A helical minibinder against the nucleoside-triphosphatase FE048_05535

The starting design was an 87-residue minibinder with two helices and an acidic C-terminal tail, modelled against the nucleoside-triphosphatase FE048_05535. All structures and binding effects described here were computed, and none was measured in an experiment.

Target sequence: MNIFITGSPGCGKSTLIKKLMERAEGRKIAGIITPEIRKTGKRWGFKIIDIVTGSEEILSSVEIKPPVVGRYGVNINGMERIIDLFLESAEDAEYIFIDEIGPMELHSSKFREVIARMLNSDKSVIATLHRSLVGRYESRGKIVYLTKENFDHVLEEVVESLKLG

Starting binder sequence: MSDEEKDKRKEAKNRILAILKGVYKMIAEALKKLLEKLFSGKSEEERKKLIKEALDELQLIYILMKHDIRMAFAILNGDDDDDVRDN

Modelled complex:
């Protein structure tokens, strides 16, 4: 079962993924998260982290060269090193958590291939999805629109659908 | 048009050029991959599937191009690019 969490910036998609991973305690999981990096109180870039090994790279920053998404350059090589670690962990995983399927990540051909593979597998994929990509992915799983108002409802609904604790 | 506006437009053109060069490379890479796979002992049905998968990848690249160009114009217009990430 594939579940895509989408919604407006700041609605809590990354927090929802974190809570779902907590509810998956005791299950075989793998995943990628991409927290922002702030410098001097301003968004400077993003990390990419393999959740199983804890290894991290810079995904993007205002100081990195093309390819660019907005003012951020994307570190393709660093991202692909993290994707390689994720693939090792994902082989035996029952649940796959991805934060985010978005424009930055999709500049990597390895990411595009890996996401397609995971979505076509027997694994349960739970991913946050950039709003611009809803039309592309809506045939591949269930789209859930998250708001601050429905956060707790969505959390419990997804937990139930995935048979988590 | 002021000198400041001409400079901002030049920066936007350079950013869009970089975006288009990246798109060209992604398309060429996807098509090269398809070519190699088509000549690896595949049946006709396997080749049809490979072509469909390549078209799906090209669709993603097209979506990226649209997004990246929109963001480049948002920068030119002085808009905040908060929706580069939805988190």
């Amino acid at each position: 079962m594939n579940i895509f969490i989408t919604g407006s910036p700041g609605c809590g998609k990354s927090t929802l993924i974190k809570k779902l991973m907590e509810r998956a305690e005791g299950r075989k999981i793998a995943g990628i998260i991409t927290p922002e990096i702030r410098k001097t109180g301003k968004r400077w870039g993003f990390k990419i982290i393999d959740i199983v090994t804890g290894s991290e790279e810079i995904l993007s920053s205002v100081e990195i060269k093309p390819p660019v998404v907005g003012r951020y350059g994307v570190n393709i090589n660093g991202m692909e090193r993290i994707i390689d670690l994720f693939l090792e962990s994902a082989e035996d995983a029952e649940y796959i958590f991805i934060d985010e399927i978005g424009p930055m990540e999709l500049h990597s051909s390895k990411f595009r291939e890996v996401i397609a593979r995971m979505l076509n597998s027997d694994k349960s994929v739970i991913a946050t999805l950039h709003r611009s990509l809803v039309g592309r992915y809506e045939s591949r799983g269930k789209i859930v629109y998250l708001t601050k108002e429905n956060f707790d409802h969505v959390l419990e609904e997804v937990v139930e659908s995935l048979k988590l604790g | 048009m002021s000198d400041e506006e001409k400079d901002k437009r030049k920066e936007a053109k350079n950013r869009i050029l970089a975006i288009l060069k990246g798109v060209y490379k992604m398309i060429a890479e996807a098509l090269k991959k398809l070519l190699e796979k088509l000549f690896s002992g595949k049946s006709e049905e396997e080749r049809k599937k490979l072509i469909k998968e390549a078209l799906d990848e090209l669709q993603l690249i097209y979506i990226l191009m649209k997004h990246d160009i929109r963001m480049a114009f948002a920068i030119l217009n002085g808009d905040d690019d908060d929706d580069v990430r939805d988190n």

On the binder's first helix, Ala18 and Ile19 rested against the target's Pro66–Val68 loop, and Met26 met target His107. The second helix ran along target Pro103, Leu106, His107, Arg112, Arg136 and Tyr137, presenting leucines and isoleucines flanked by acidic side chains. The tail reached into a polar site lined by target Lys13, Thr34, Asp99, Glu100, Glu105 and Arg131.

The first mutant, Asn87Asp, left predicted binding essentially unchanged. The binder's terminal asparagine had hydrogen-bonded to target Asp99, whereas the aspartate turned to the backbone of target Gly12, Lys13 and Ser14, a phosphate-binding type of loop well suited to an anion. Binder Asp86 lost several contacts meanwhile, perhaps cancelling any benefit. The starting sequence remained the working design.

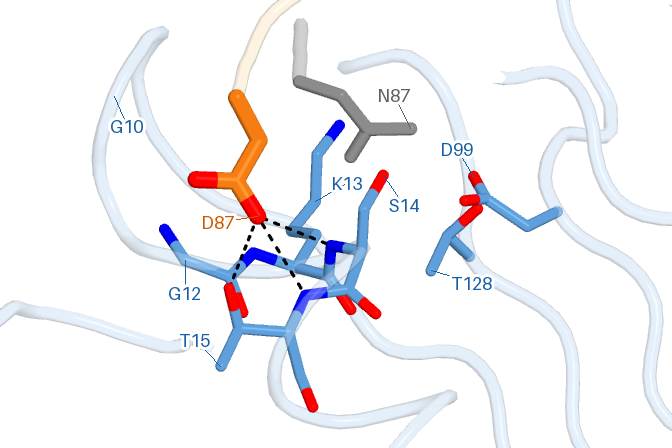
Asn87Asp near target Gly12, Lys13, Ser14 and Asp99, with the old side chain in gray, the new one in orange and target residues in blue. Here and below, any dashes link polar atoms that lie close in one sampled model; the discussion ignores those that don't recur across predictions.

Met26Gly was predicted to diminish binding sharply and was dropped. Methionine had reached from the first helix to target His107, and glycine made no lasting contact. Losing that nonpolar cover probably mattered, and glycine's flexibility may also have weakened the helix.

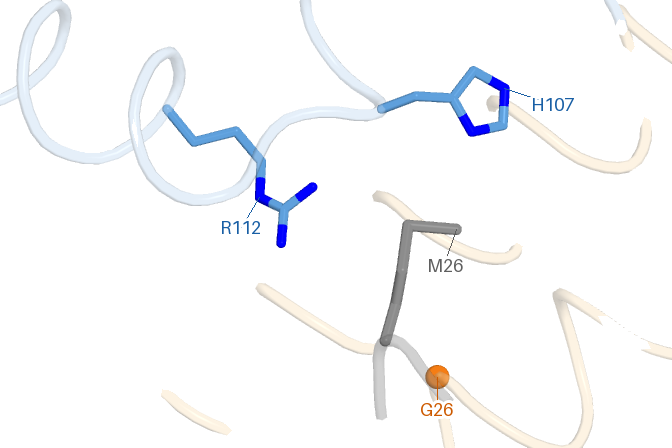
Met26Gly beside target His107 and Arg112.

With Arg85Lys, predicted binding improved, and this mutant became the working design. Like the arginine, the lysine in the tail hydrogen-bonded to target Thr34, lay against Phe46 and Met104, and formed salt bridges with Glu100 and Glu105. Binder Asp83 gained a hydrogen bond to target His130, while binder Met71 left target Gly70. The compact ammonium group may fit this acidic pocket better, although the contacts hardly distinguish the two.

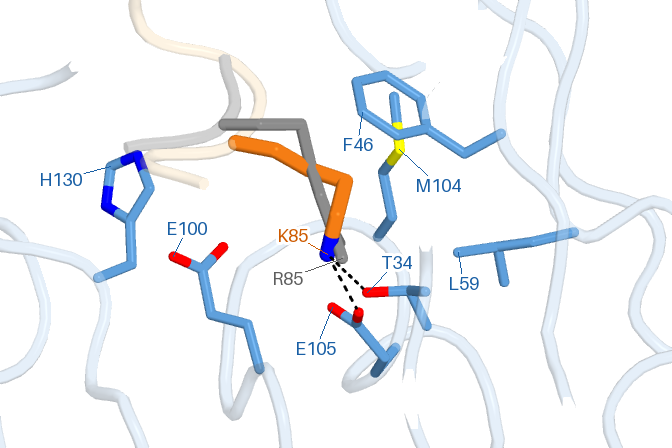
Arg85Lys among target Thr34, Phe46, Glu100, Met104 and Glu105.

Leu64Ser/Asp79Arg made little difference to predicted binding and was not kept. On the second helix, serine exchanged the leucine's packing against target Pro103, Leu106 and His107 for a hydrogen bond to the Pro103 backbone. Position 79, in the tail, had only grazed target Arg71 and now touched nothing consistently. New contacts from binder Arg15, Ile63 and Asp68 may have compensated for the lost leucine.

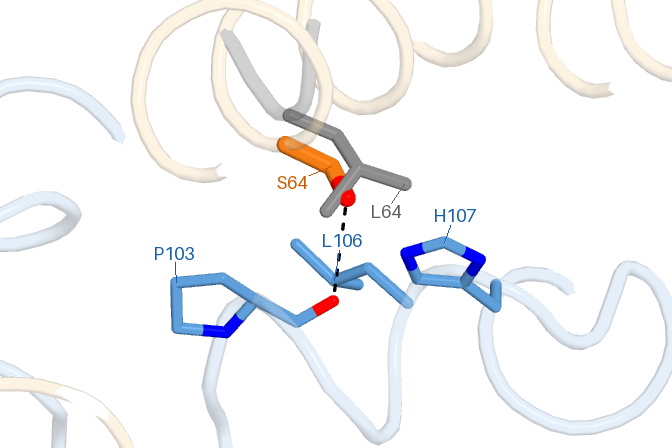
Leu64Ser facing target Pro103, Leu106 and His107.

Predicted binding fell steeply with Glu57Tyr/Ile61Thr, which was discarded. Both second-helix residues had held target Arg112, the glutamate by packing and a salt bridge, the isoleucine by packing alone. Tyrosine only brushed that arginine, and threonine missed it. Binder Ala18, Ile19 and Met26 also lost their contacts, suggesting a disturbance across both helices that could not be assigned to either substitution alone.

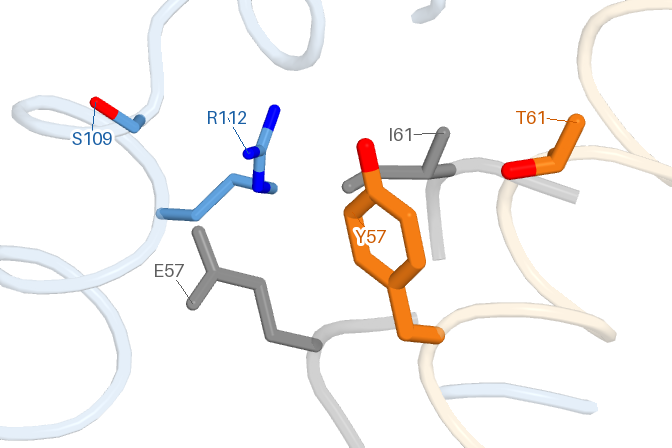
Glu57Tyr/Ile61Thr near target Ser109 and Arg112.

Met26Ala reduced predicted binding, so methionine stayed. Alanine fell short of target His107 and made only a glancing contact with Arg112. Because alanine favors helices, the loss pointed to a need for the long side chain itself. The steeper drop with glycine may have reflected an added cost to the helix, though that mutant was made in a different background.

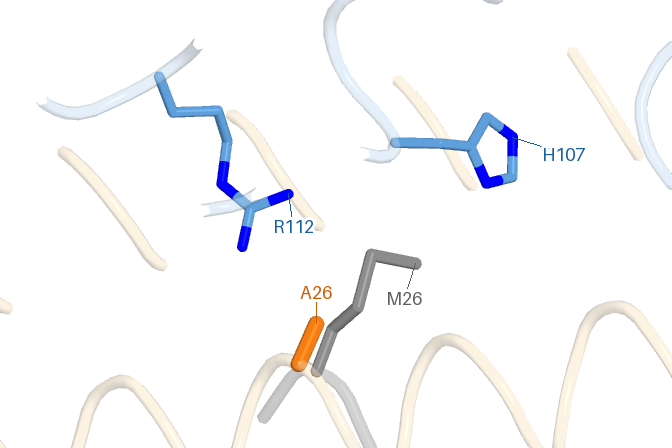
Met26Ala beside target His107 and Arg112.

Asp56Asn had no appreciable effect on predicted binding and was not adopted. This second-helix position kept its backbone hydrogen bond to target Arg136 but lost its salt bridge with Arg140. That ion pair apparently contributed little, as is common where water competes for both charges.

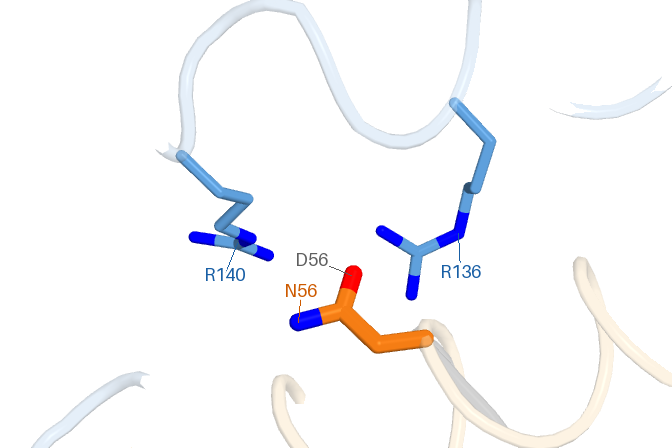
Asp56Asn near target Arg136 and Arg140.

Glu57Asp/Leu64Val was predicted to boost binding and joined Lys85 in the working design. Each side chain became shorter while keeping its chemistry and partners: Asp57 still paired with target Arg112, and Val64 still covered target Pro103, Leu106 and His107. Binder Arg15, Ile63 and Asp68 picked up contacts with target Pro67, Leu133 and Val68, respectively, as though the helices had settled closer. The same additions had appeared in the Ser64 mutant without a gain, so the benefit may have required a closer fit together with preserved packing. The two substitutions were not tested separately.

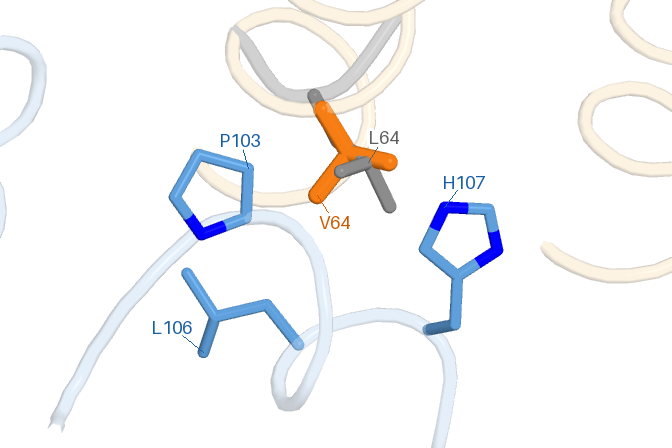
Leu64Val facing target Pro103, Leu106 and His107.

Predicted binding stayed about level with His67Phe, and histidine was retained. The phenyl ring on the second helix kept the contact with target Pro103 and added Val69 and His130. Binder Val84, however, lost its packing against target Phe46, so the larger ring may simply have traded one nonpolar contact for others.

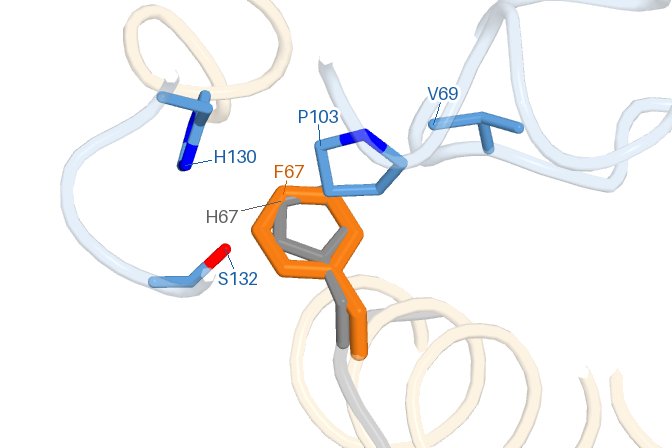
His67Phe among target Val69, Pro103, His130 and Ser132.

Asp7Arg/Arg70Lys likewise left predicted binding much as it was and was not carried forward. Neither position, one on each binder helix, engaged the target steadily before or after, which probably explains why even a charge reversal was tolerated.

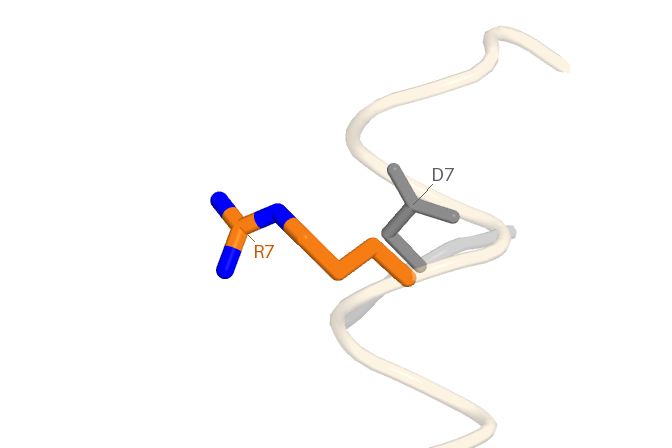
Asp7Arg, with no target residue close enough to be drawn.

Ile63Tyr/Asn87Tyr was predicted to diminish binding and was set aside. Tyr63 kept the isoleucine's contacts with target Leu133 and Arg136. At the terminus, Asn87 had by now formed hydrogen bonds with target Thr34, Asp99 and Glu100, and tyrosine abandoned them for Arg43 and the Gly10 backbone. A ring too bulky for that polar niche is a plausible cause, but a cost from Tyr63 could not be excluded.

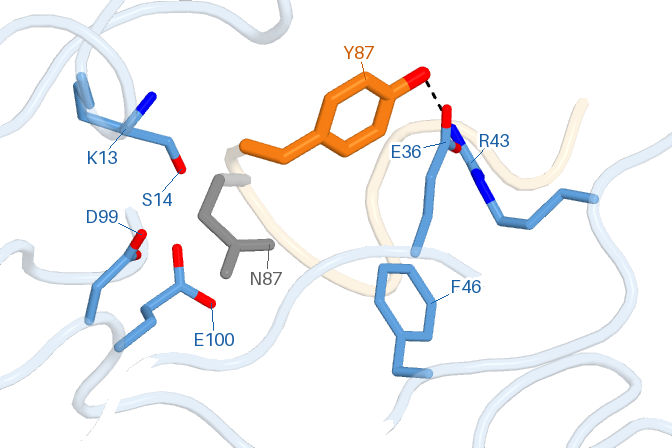
Asn87Tyr near target Arg43, Phe46, Asp99 and Glu100.

With Ile61Thr/Asp83Glu, predicted binding was reduced, and the working design stood. Threonine scarcely reached target Arg112, against which isoleucine had packed. In the tail, Glu83 kept the backbone hydrogen bond to target His130 but lost the aspartate's salt bridge with Arg131, and binder Glu29 lost its hydrogen bond to target Ser109. Thr61 had now appeared in two weaker mutants, which cast suspicion on it without isolating it.

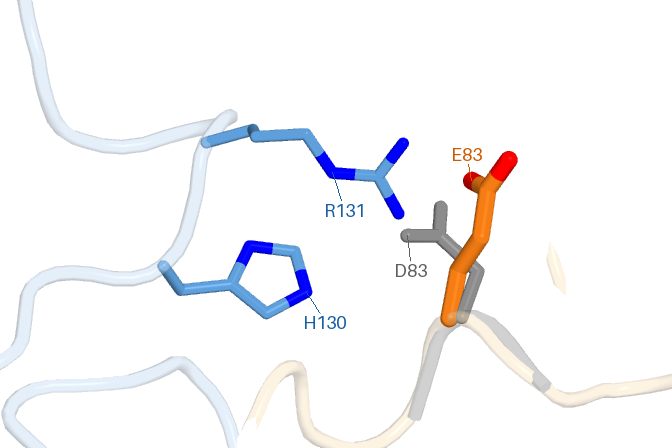
Asp83Glu beside target His130 and Arg131.

A large drop in predicted binding followed Ile19Phe/Gln59Asp, and the pair was rejected. On the first helix, Ile19 had rested on target Val68, but phenylalanine found no stable partner, and binder Asp68 also lost its packing there. On the second helix, Gln59 had lain along target Arg136 and hydrogen-bonded to it. The shorter aspartate hardly reached that arginine despite its complementary charge. Either loss, or both, could have been responsible.

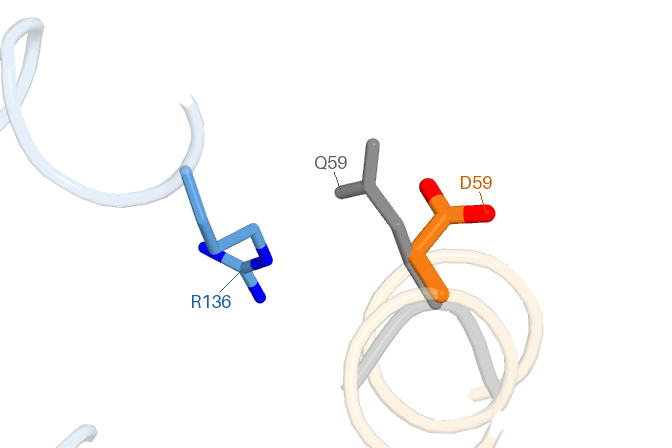
Gln59Asp beside target Arg136.

Asp86Gly left predicted binding virtually unchanged and was not kept. The tail lost packing against target Pro9, His130 and Arg131, its polar bonds to Arg131, and several contacts from binder Asn87. Backbone hydrogen bonds to target Lys13 and Glu100 survived. The aspartate had also sat close to the like-charged Glu100, so relief of that repulsion may have offset the losses.

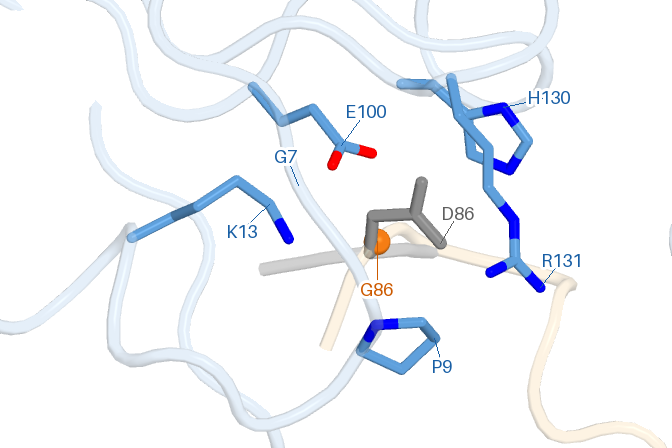
Asp86Gly among target Pro9, Lys13, Glu100, His130 and Arg131.

For Arg15Glu/Asp83Glu, predicted binding was again about the same, and neither substitution was adopted. Despite the reversed charge, Glu15 on the first helix still packed against target Pro67 and hydrogen-bonded to the Gly70 backbone. Glu83 this time preserved both the bond to target His130 and the salt bridge with Arg131. Its tolerance here strengthened the inference that Thr61 had caused the loss when the two were paired.

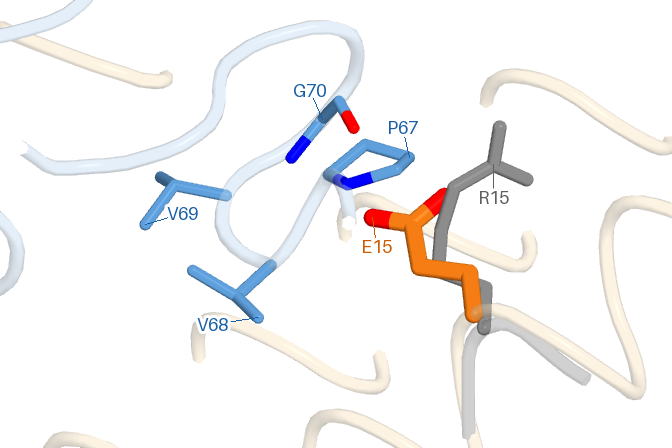
Arg15Glu along target Pro67, Val68, Val69 and Gly70.

Asp79Glu produced no real change in predicted binding, and aspartate remained. Neither side chain at this tail position contacted the target steadily. Nearby, binder Asp81 gained a hydrogen bond to the backbone of target Arg71, with no evident benefit.

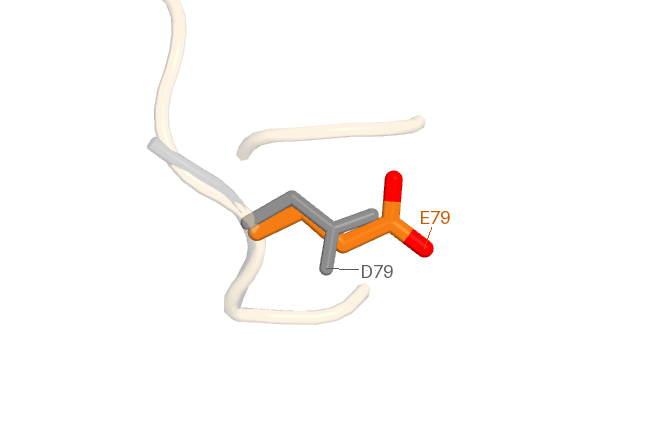
Asp79Glu, with no target residue near enough to be shown.

Predicted binding was essentially unaffected by Leu60Ile, which was not taken forward. Isoleucine on the second helix still met target Leu106, Arg112 and Arg136, though it lost Tyr137, and binder Gln59 lost its hydrogen bond to Arg136. The patch seemed to accept either shape of aliphatic side chain.

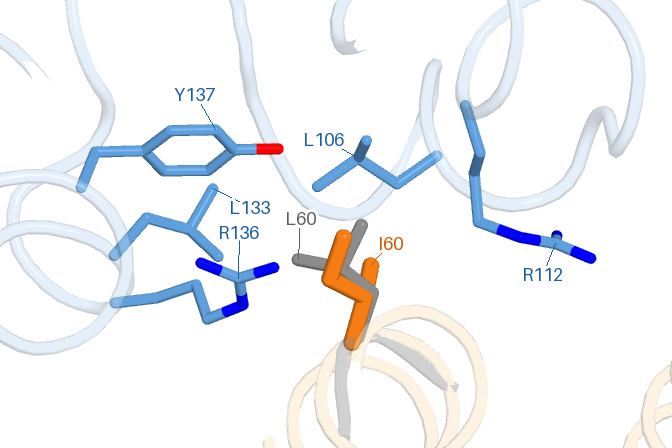
Leu60Ile among target Leu106, Arg112, Leu133, Arg136 and Tyr137.

Met71Asp was predicted to diminish binding and was discarded. Both side chains only skimmed target Gly70, but binder Ile75, a turn further along the second helix, lost its packing against target Arg71. The direct contacts explain little. Aspartate's poor helix propensity, or a charge placed beside the target loop, may have unsettled this end of the helix.

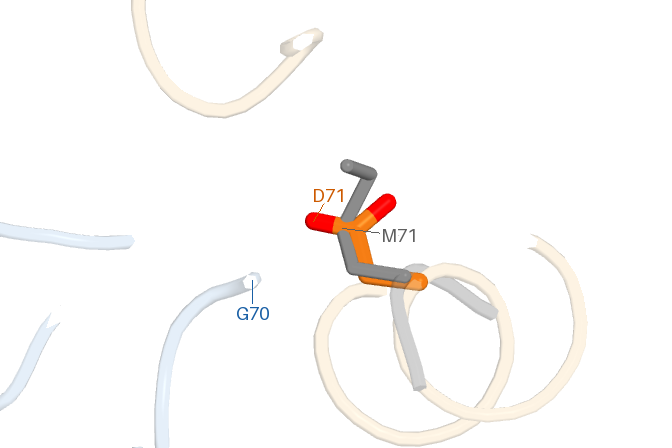
Met71Asp beside target Gly70.

The best design overall was therefore Glu57Asp/Leu64Val/Arg85Lys. Its predicted binding was greatly improved over the start, and its interface was modelled with confidence.

Final binder sequence: MSDEEKDKRKEAKNRILAILKGVYKMIAEALKKLLEKLFSGKSEEERKKLIKEALDDLQLIYIVMKHDIRMAFAILNGDDDDDVKDN

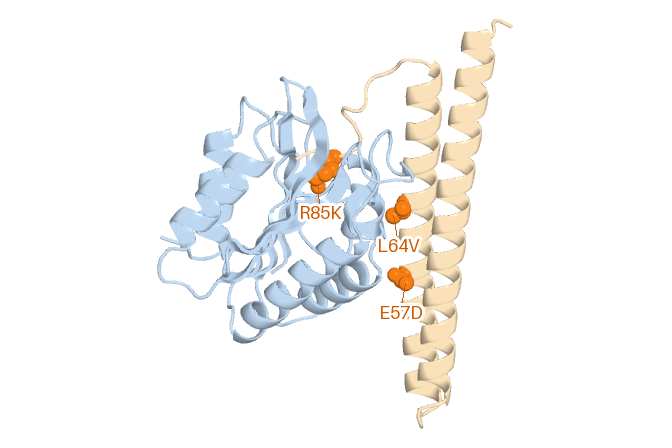
The final complex, with the target in pale blue, the binder in pale orange and the side chains that differ from the start as orange spheres.

Against this target, the predictions favor nonpolar side chains of well-matched size on both binder helices. The clearest case is a long residue at 26, such as methionine, to cover target His107. Leucine or isoleucine suits position 60, and methionine is preferred to aspartate at 71. Evidence from paired substitutions supports valine at 64 over target Pro103 and Leu106, aspartate at 57 and isoleucine at 61 against target Arg112, isoleucine at 19 on target Val68, and glutamine at 59 along target Arg136. In the tail, the predictions favor lysine at 85 between target Glu100 and Glu105, and probably a small polar residue at 87.

They argue against truncating Met26, placing an acid at 71 and, less certainly, removing the groups that hold target Arg112 or putting aromatic rings at 19, 57 or 87. Charge at binder positions 7, 15, 56, 79 and 86 appeared to matter little, and the predicted gains came from conservative substitutions that kept existing partners.